# Side-chain replacements in a minibinder against a DUF3291 protein

The target was a DUF3291 domain-containing protein from Bacteroidota.

Target sequence: MIYLAQVNIAKMIDEIDSPIMADFVNSLDRINALAENSPGFVWRLIEEGNNATSISVFDDRFIIVNMSVWKTMDHLFKFTYSSDHVEIFKRRKEWFHKITEMHMAFWFIDEKTIPTPEEAKKRLAYLQEHGETPYAFTFKSKFTAEDAANYRPIN

Starting binder: LFPLEFYQLNGELYDSPEFDRRFFKIHADFIRQAEEEQAKYSSPEERQKVYDKEFAKFMKQGYKLYDEFQ

In silico complex, binder last:
Amino acid sequence: MIYLAQVNIAKMIDEIDSPIMADFVNSLDRINALAENSPGFVWRLIEEGNNATSISVFDDRFIIVNMSVWKTMDHLFKFTYSSDHVEIFKRRKEWFHKITEMHMAFWFIDEKTIPTPEEAKKRLAYLQEHGETPYAFTFKSKFTAEDAANYRPIN
Amino acid sequence: LFPLEFYQLNGELYDSPEFDRRFFKIHADFIRQAEEEQAKYSSPEERQKVYDKEFAKFMKQGYKLYDEFQ
Repeated sequence: MIYLAQVNIAKMIDEIDSPIMADFVNSLDRINALAENSPGFVWRLIEEGNNATSISVFDDRFIIVNMSVWKTMDHLFKFTYSSDHVEIFKRRKEWFHKITEMHMAFWFIDEKTIPTPEEAKKRLAYLQEHGETPYAFTFKSKFTAEDAANYRPIN
Repeated sequence: LFPLEFYQLNGELYDSPEFDRRFFKIHADFIRQAEEEQAKYSSPEERQKVYDKEFAKFMKQGYKLYDEFQ
């Protein structure tokens, strides 16, 4: 089986333990539990605090990294438009700066593969350099697992 | 926090209070209507079926609004 992997990054307005970020941080257990119990959920990145991924991979302690794997894009869409998730998204400007650079990507993975933050960074960089391809894409594209199987990334 | 499709497709909508107000009204109506329809059934399969119907209607309304703001 081939699944959908995703990454998105966001830049916090203040420290993760600040009063400004408190409502966002306090919502995380509920939103993560919602995702984990949603149809088609496979896996998500679990890291404690503002941790190694933000600093070691993205070189910015104000970056929050979200990664997950879903059986299909439709499963992910139904989760993202859930009431609890939309309520948090409504408040996004209270917590996060607008990022103008490439900040999210999708790609396909085999069901037995766990993606890494380093791979996600490569997918984001590829998307930035080459635009939408089956190797790395966004909501702008409707690629399939077959498209990805037939695609050969450029160096 | 996952991005919502329409704001990714057109980043200018991220800075639009008008789009926010209209989109979140459409979404709130979808949630309410889906809950009302699901309440008519005890079967998980029938509840999911009516949710999916309302979700499809919501997504169509969302794309219609997105097109209006282009």

All structures and effects on binding described here came from computer predictions, not laboratory measurements.

## 1. L4R and F24L

The outcome of L4R with F24L was a large predicted loss of binding against the starting sequence, which remained the baseline. The binder's loop residue L4 had rested against target T80, Y81 and F89, whereas arginine found no stable partner. In helix 3, the smaller L24 kept target F89 and K90 but lost V86, and the whole binder shifted. Poorer hydrophobic packing was a plausible cause, though neither replacement could be blamed alone.

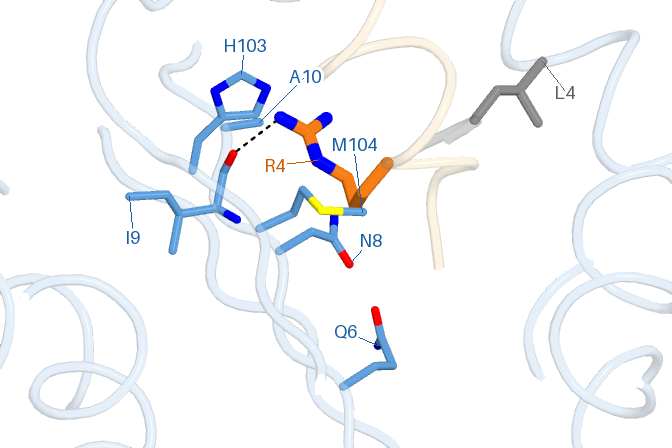
L4R, with the old binder overlaid on the new pose, the old side chain gray, the new one orange, and target Q6, N8, I9, A10, H103 and M104 blue. The close-ups each come from a single predicted structure, whose polar contacts are dashed; the description keeps to bonds found in a majority of the models.

## 2. D52L

In this binder, D52L left predicted binding about the same, and it was not kept. Leucine gave up helix 4's salt bridge to target K78 and made no lasting contact instead, suggesting that the charge pair contributed little.

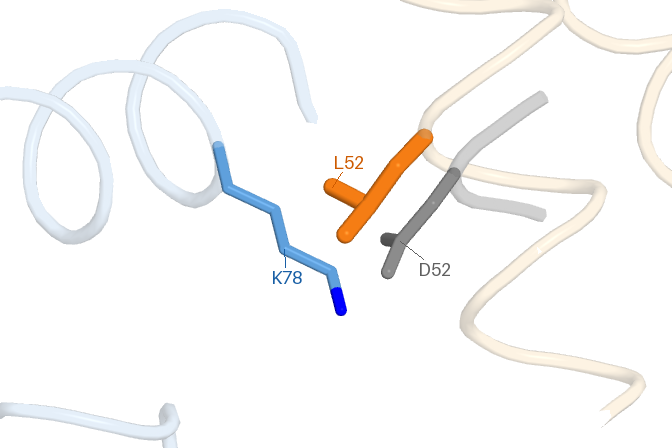
D52L beside target K78.

## 3. I31V

Under I31V, the modelled interface became neither clearly stronger nor weaker, so the baseline stood. Both side chains reached from helix 3 to target S83, and isoleucine's extra carbon appeared dispensable.

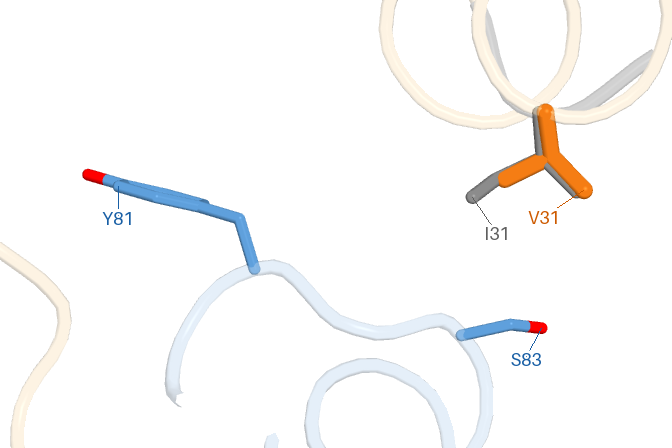
I31V with target Y81 and S83.

## 4. G11P and D52W

Versus the baseline, the design with G11P and D52W was predicted to bind better, and both replacements were carried forward. In helix 2, proline lost glycine's backbone hydrogen bond to target K98 and only grazed K98 and I99. Tryptophan traded the salt bridge for packing against target D74 and K78. Elsewhere, the side chain of binder E5 gained a hydrogen bond to target Y81.

Proline may have stiffened the backbone, and the broad tryptophan ring may have covered more surface, but their contributions could not be separated.

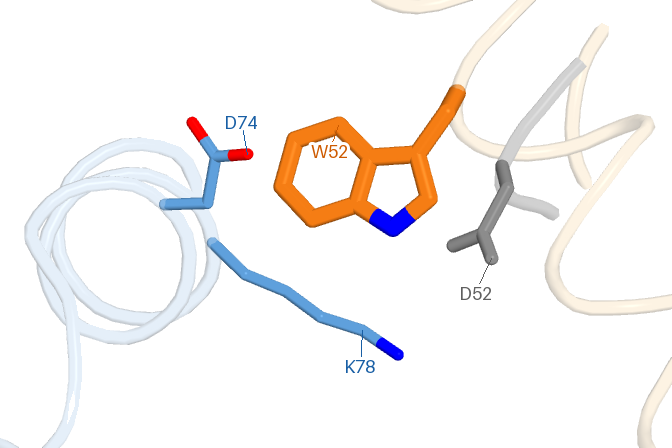
D52W with target D74 and K78.

## 5. E5V

With E5V, the binder was expected to bind far less readily, and the replacement was dropped. Valine preserved this helix 1 position's backbone hydrogen bond to target Y81 and its contact with F139. It could not supply glutamate's side-chain hydrogen bond to Y81, a likely source of the loss.

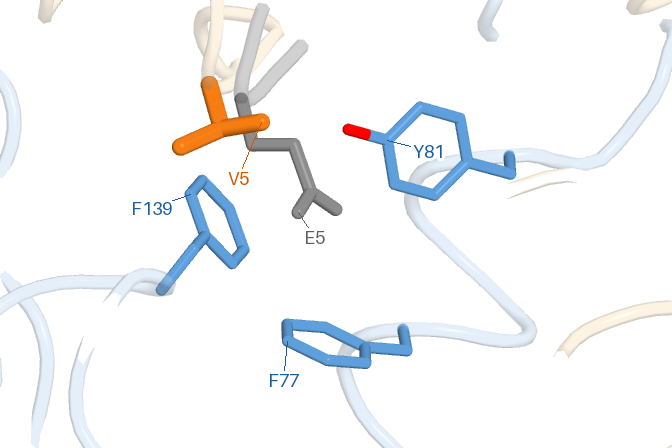
E5V with target F77, Y81 and F139.

## 6. E5L

The outcome of E5L was a large loss of computed binding, so E5 stayed. Leucine still lay against target F139, but neither its backbone nor its side chain hydrogen-bonded to Y81. Even among aromatic neighbors, a greasy side chain seemed a poor substitute for the carboxylate.

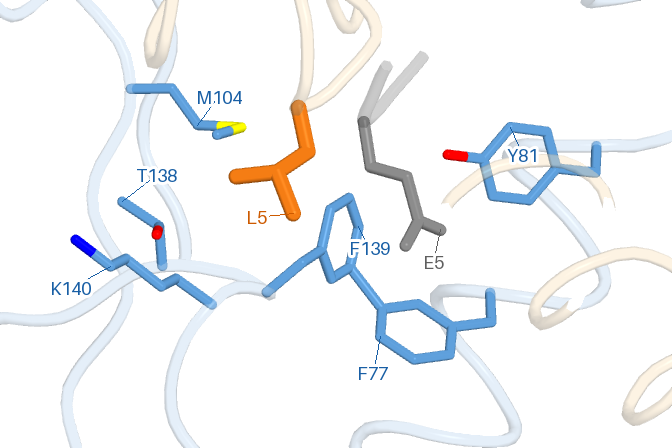
E5L with target F77, Y81, M104, T138, F139 and K140.

## 7. Y14W

In this binder, Y14W boosted predicted binding and joined the baseline. Tyrosine in helix 2 had lain against target R92, K93 and K98. Tryptophan kept that packing and extended it to F96 and H97, although hydrogen bonds to R92 and the F96 backbone disappeared. The larger ring probably repaid those losses by covering more of this patch, where long lysine and arginine side chains offered nonpolar surface as well as charge.

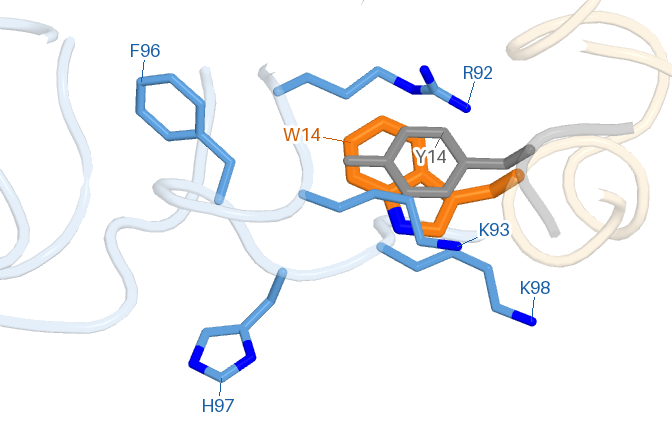
Y14W with target R92, K93, F96, H97 and K98.

## 8. Q8V

Under Q8V, the predicted interface became stronger, and this design became the baseline. Glutamine in helix 1 had touched target M102, H103 and M104, hydrogen-bonding to the backbone of H103 and M104. Valine gave up those bonds and sat among M102, M104 and F139. A compact hydrophobic group plausibly suited these neighbors better than an amide, which is costly to pull out of water.

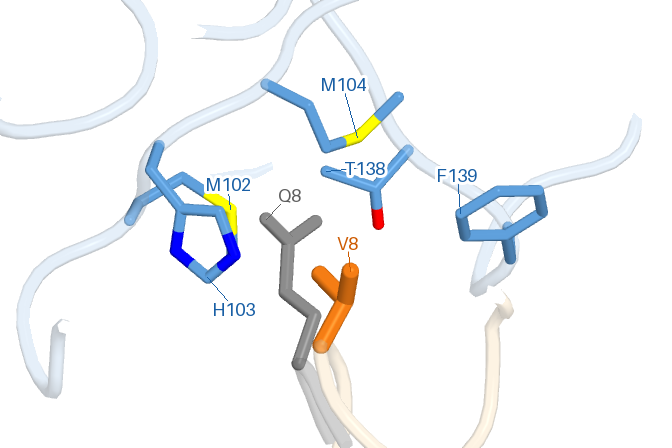
Q8V with target M102, H103, M104, T138 and F139.

## 9. L4Q

Versus the baseline, L4Q was predicted to bind worse and was set aside. Glutamine touched target Y81 and F89 as leucine had, but nearby binder L1 lost its backbone hydrogen bond to target N8 and its contact with H85. A polar group between aromatic rings may have unsettled the loop, a reading consistent with the earlier design containing L4R.

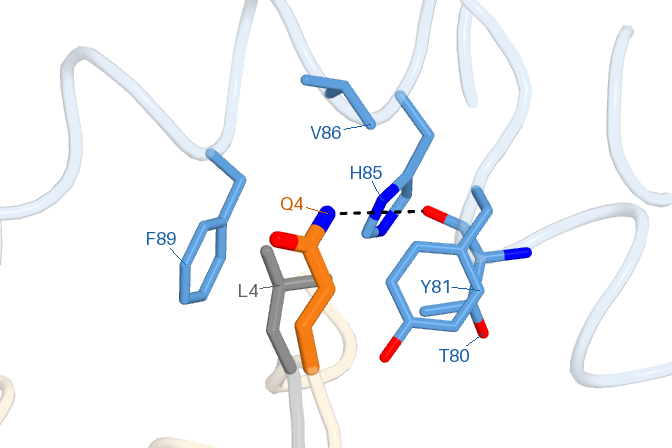
L4Q with target T80, Y81, H85, V86 and F89.

## 10. E5I

Carrying E5I, the binder was expected to engage the target less readily, and the baseline held. Isoleucine retained the backbone bond to target Y81 and the contact with F139. Like valine and leucine, it lacked the side-chain hydrogen bond, again pointing to that interaction. The contacts did not explain why its penalty was milder.

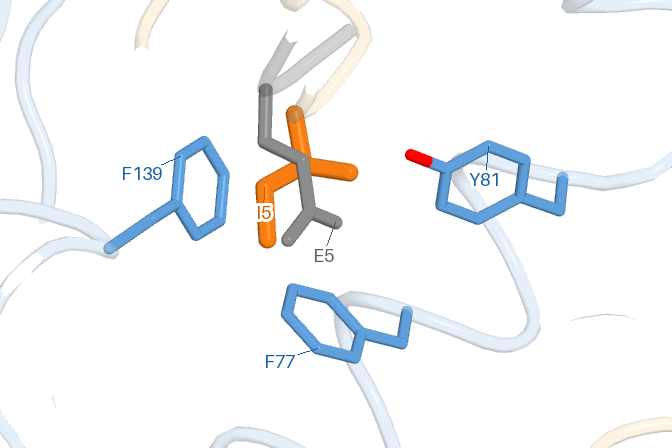
E5I with target F77, Y81 and F139.

## 11. L9E

The outcome of L9E was a predicted loss of binding, so leucine remained in helix 1. Both residues leaned on target K140, but glutamate formed no salt bridge with it. The lysine's hydrocarbon stem may have been the useful surface here, more than its charged tip.

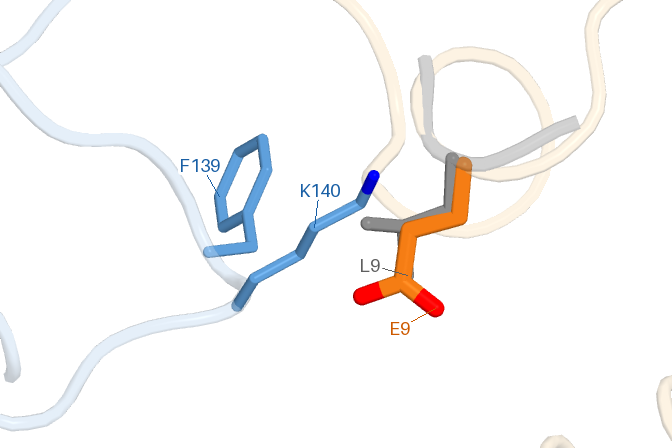
L9E with target F139 and K140.

## 12. E12K and W52D

In this binder, E12K with W52D reduced modelled binding, and neither was kept. E12 in helix 2 had formed a salt bridge with target K98, which the like-charged lysine only brushed. Aspartate at position 52 recovered its bridge to target K78 but lost tryptophan's packing against D74 and K78. Either change, or both, could have been responsible.

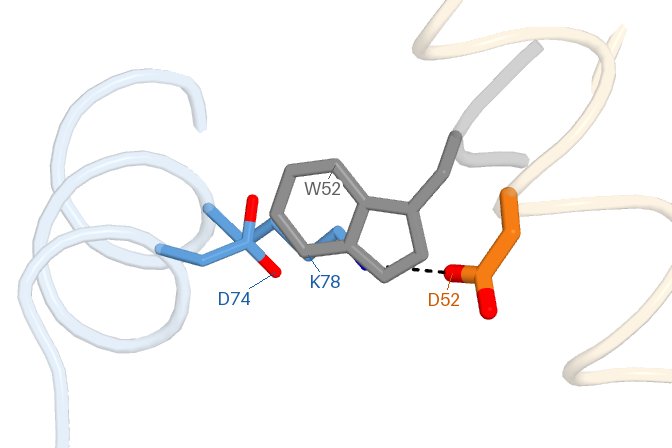
W52D with target D74 and K78.

## 13. W14Q

Under W14Q, the computed interface became much weaker, and tryptophan stayed. Glutamine kept the backbone bond to target K93, touched K98 and I99, and added a hydrogen bond to the I99 backbone. However, packing against R92, K93, F96 and H97 vanished. Together with Y14W, this suggested that broad aromatic coverage mattered more here than hydrogen bonding.

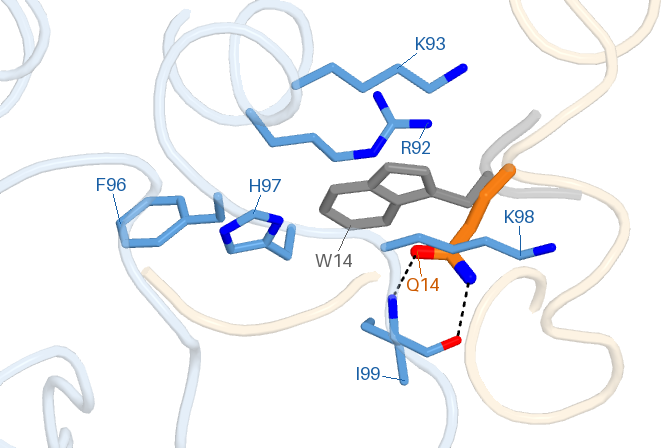
W14Q with target R92, K93, F96, H97, K98 and I99.

## 14. Y7D

Versus the baseline, Y7D was predicted to bind far worse and was discarded. Tyrosine in helix 1 had nestled against target F89 and R92, while aspartate offered only a salt bridge to R92. The new charge pair apparently could not make up for the missing ring.

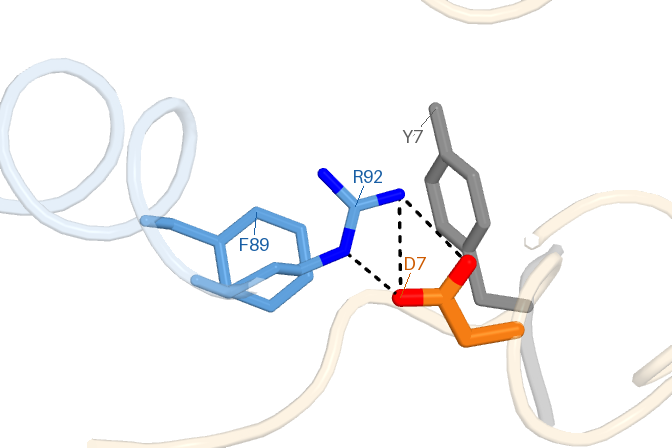
Y7D with target F89 and R92.

## 15. Y7D and L13F

With Y7D and L13F, the binder was expected to bind far less readily than the baseline, which stayed unchanged. D7 again exchanged aromatic packing for a salt bridge to target R92. In helix 2, L13 had only skimmed target R92, and phenylalanine made similarly faint contact with K93. Given its effect alone, Y7D probably drove the loss, with no evident rescue from L13F.

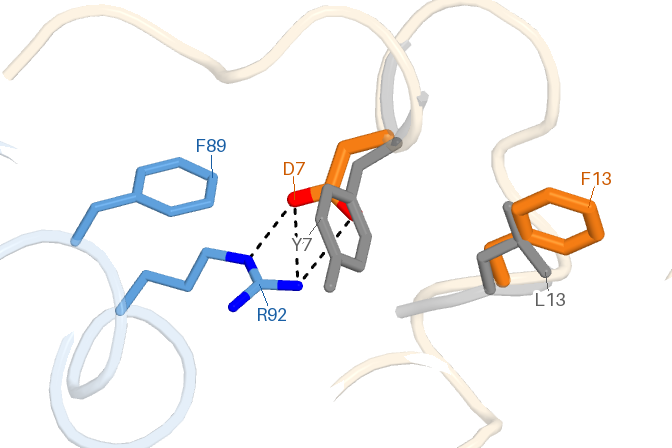
Y7D and L13F with target F89 and R92.

## 16. P3F and W52D

The outcome of P3F with W52D was weaker predicted binding, and the pair was not adopted. Binder P3 had touched target N8 and M104. Phenylalanine instead reached N8, A10, F89 and H103 and made a backbone hydrogen bond to N8, while D52 again swapped packing for the salt bridge to target K78. Losing proline's loop rigidity, tryptophan's surface or both may have outweighed the new contacts.

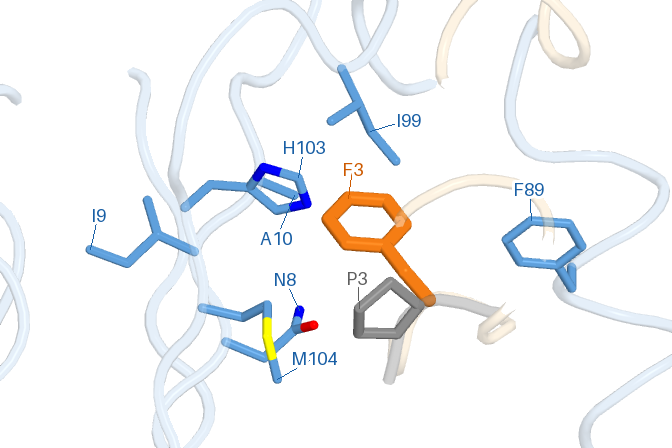
P3F with target N8, I9, A10, F89, I99, H103 and M104.

## What the predictions favored

The best of the series was design 8, carrying Q8V, G11P, Y14W and D52W. It was predicted to bind far better than the start, with a confidently modelled interface.

Final binder: LFPLEFYVLNPELWDSPEFDRRFFKIHADFIRQAEEEQAKYSSPEERQKVYWKEFAKFMKQGYKLYDEFQ

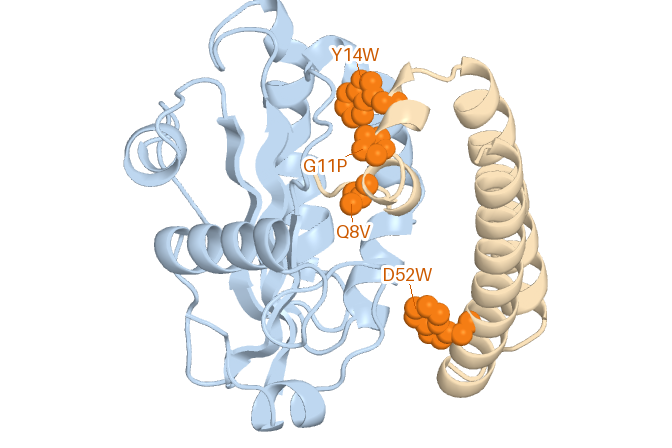
The final complex, with the target pale blue, the binder pale orange and the side chains changed by Q8V, G11P, Y14W and D52W as orange spheres.

The predictions favored a largely hydrophobic interface built around the binder's N-terminal region. They preferred leucine at position 4 against target Y81 and F89, tyrosine at 7 against F89 and R92, compact valine at 8 among M102, M104 and F139, and leucine at 9 along K140. Position 14 did best with a large aromatic ring on the target's R92 to K98 stretch. The clearest polar preference was glutamate at 5, hydrogen-bonded to target Y81.

Binder L1, F2, P3, F23, F24, H27, F55 and F58 supplied further packing, though none was replaced alone. P11 and W52 were favored as a pair, while shortening I31 made little difference.

The predictions argued against aliphatic residues at binder position 5, and against trading the packing at positions 4, 7, 9 and 14 for amide or charged side chains, even where a new hydrogen bond or salt bridge formed.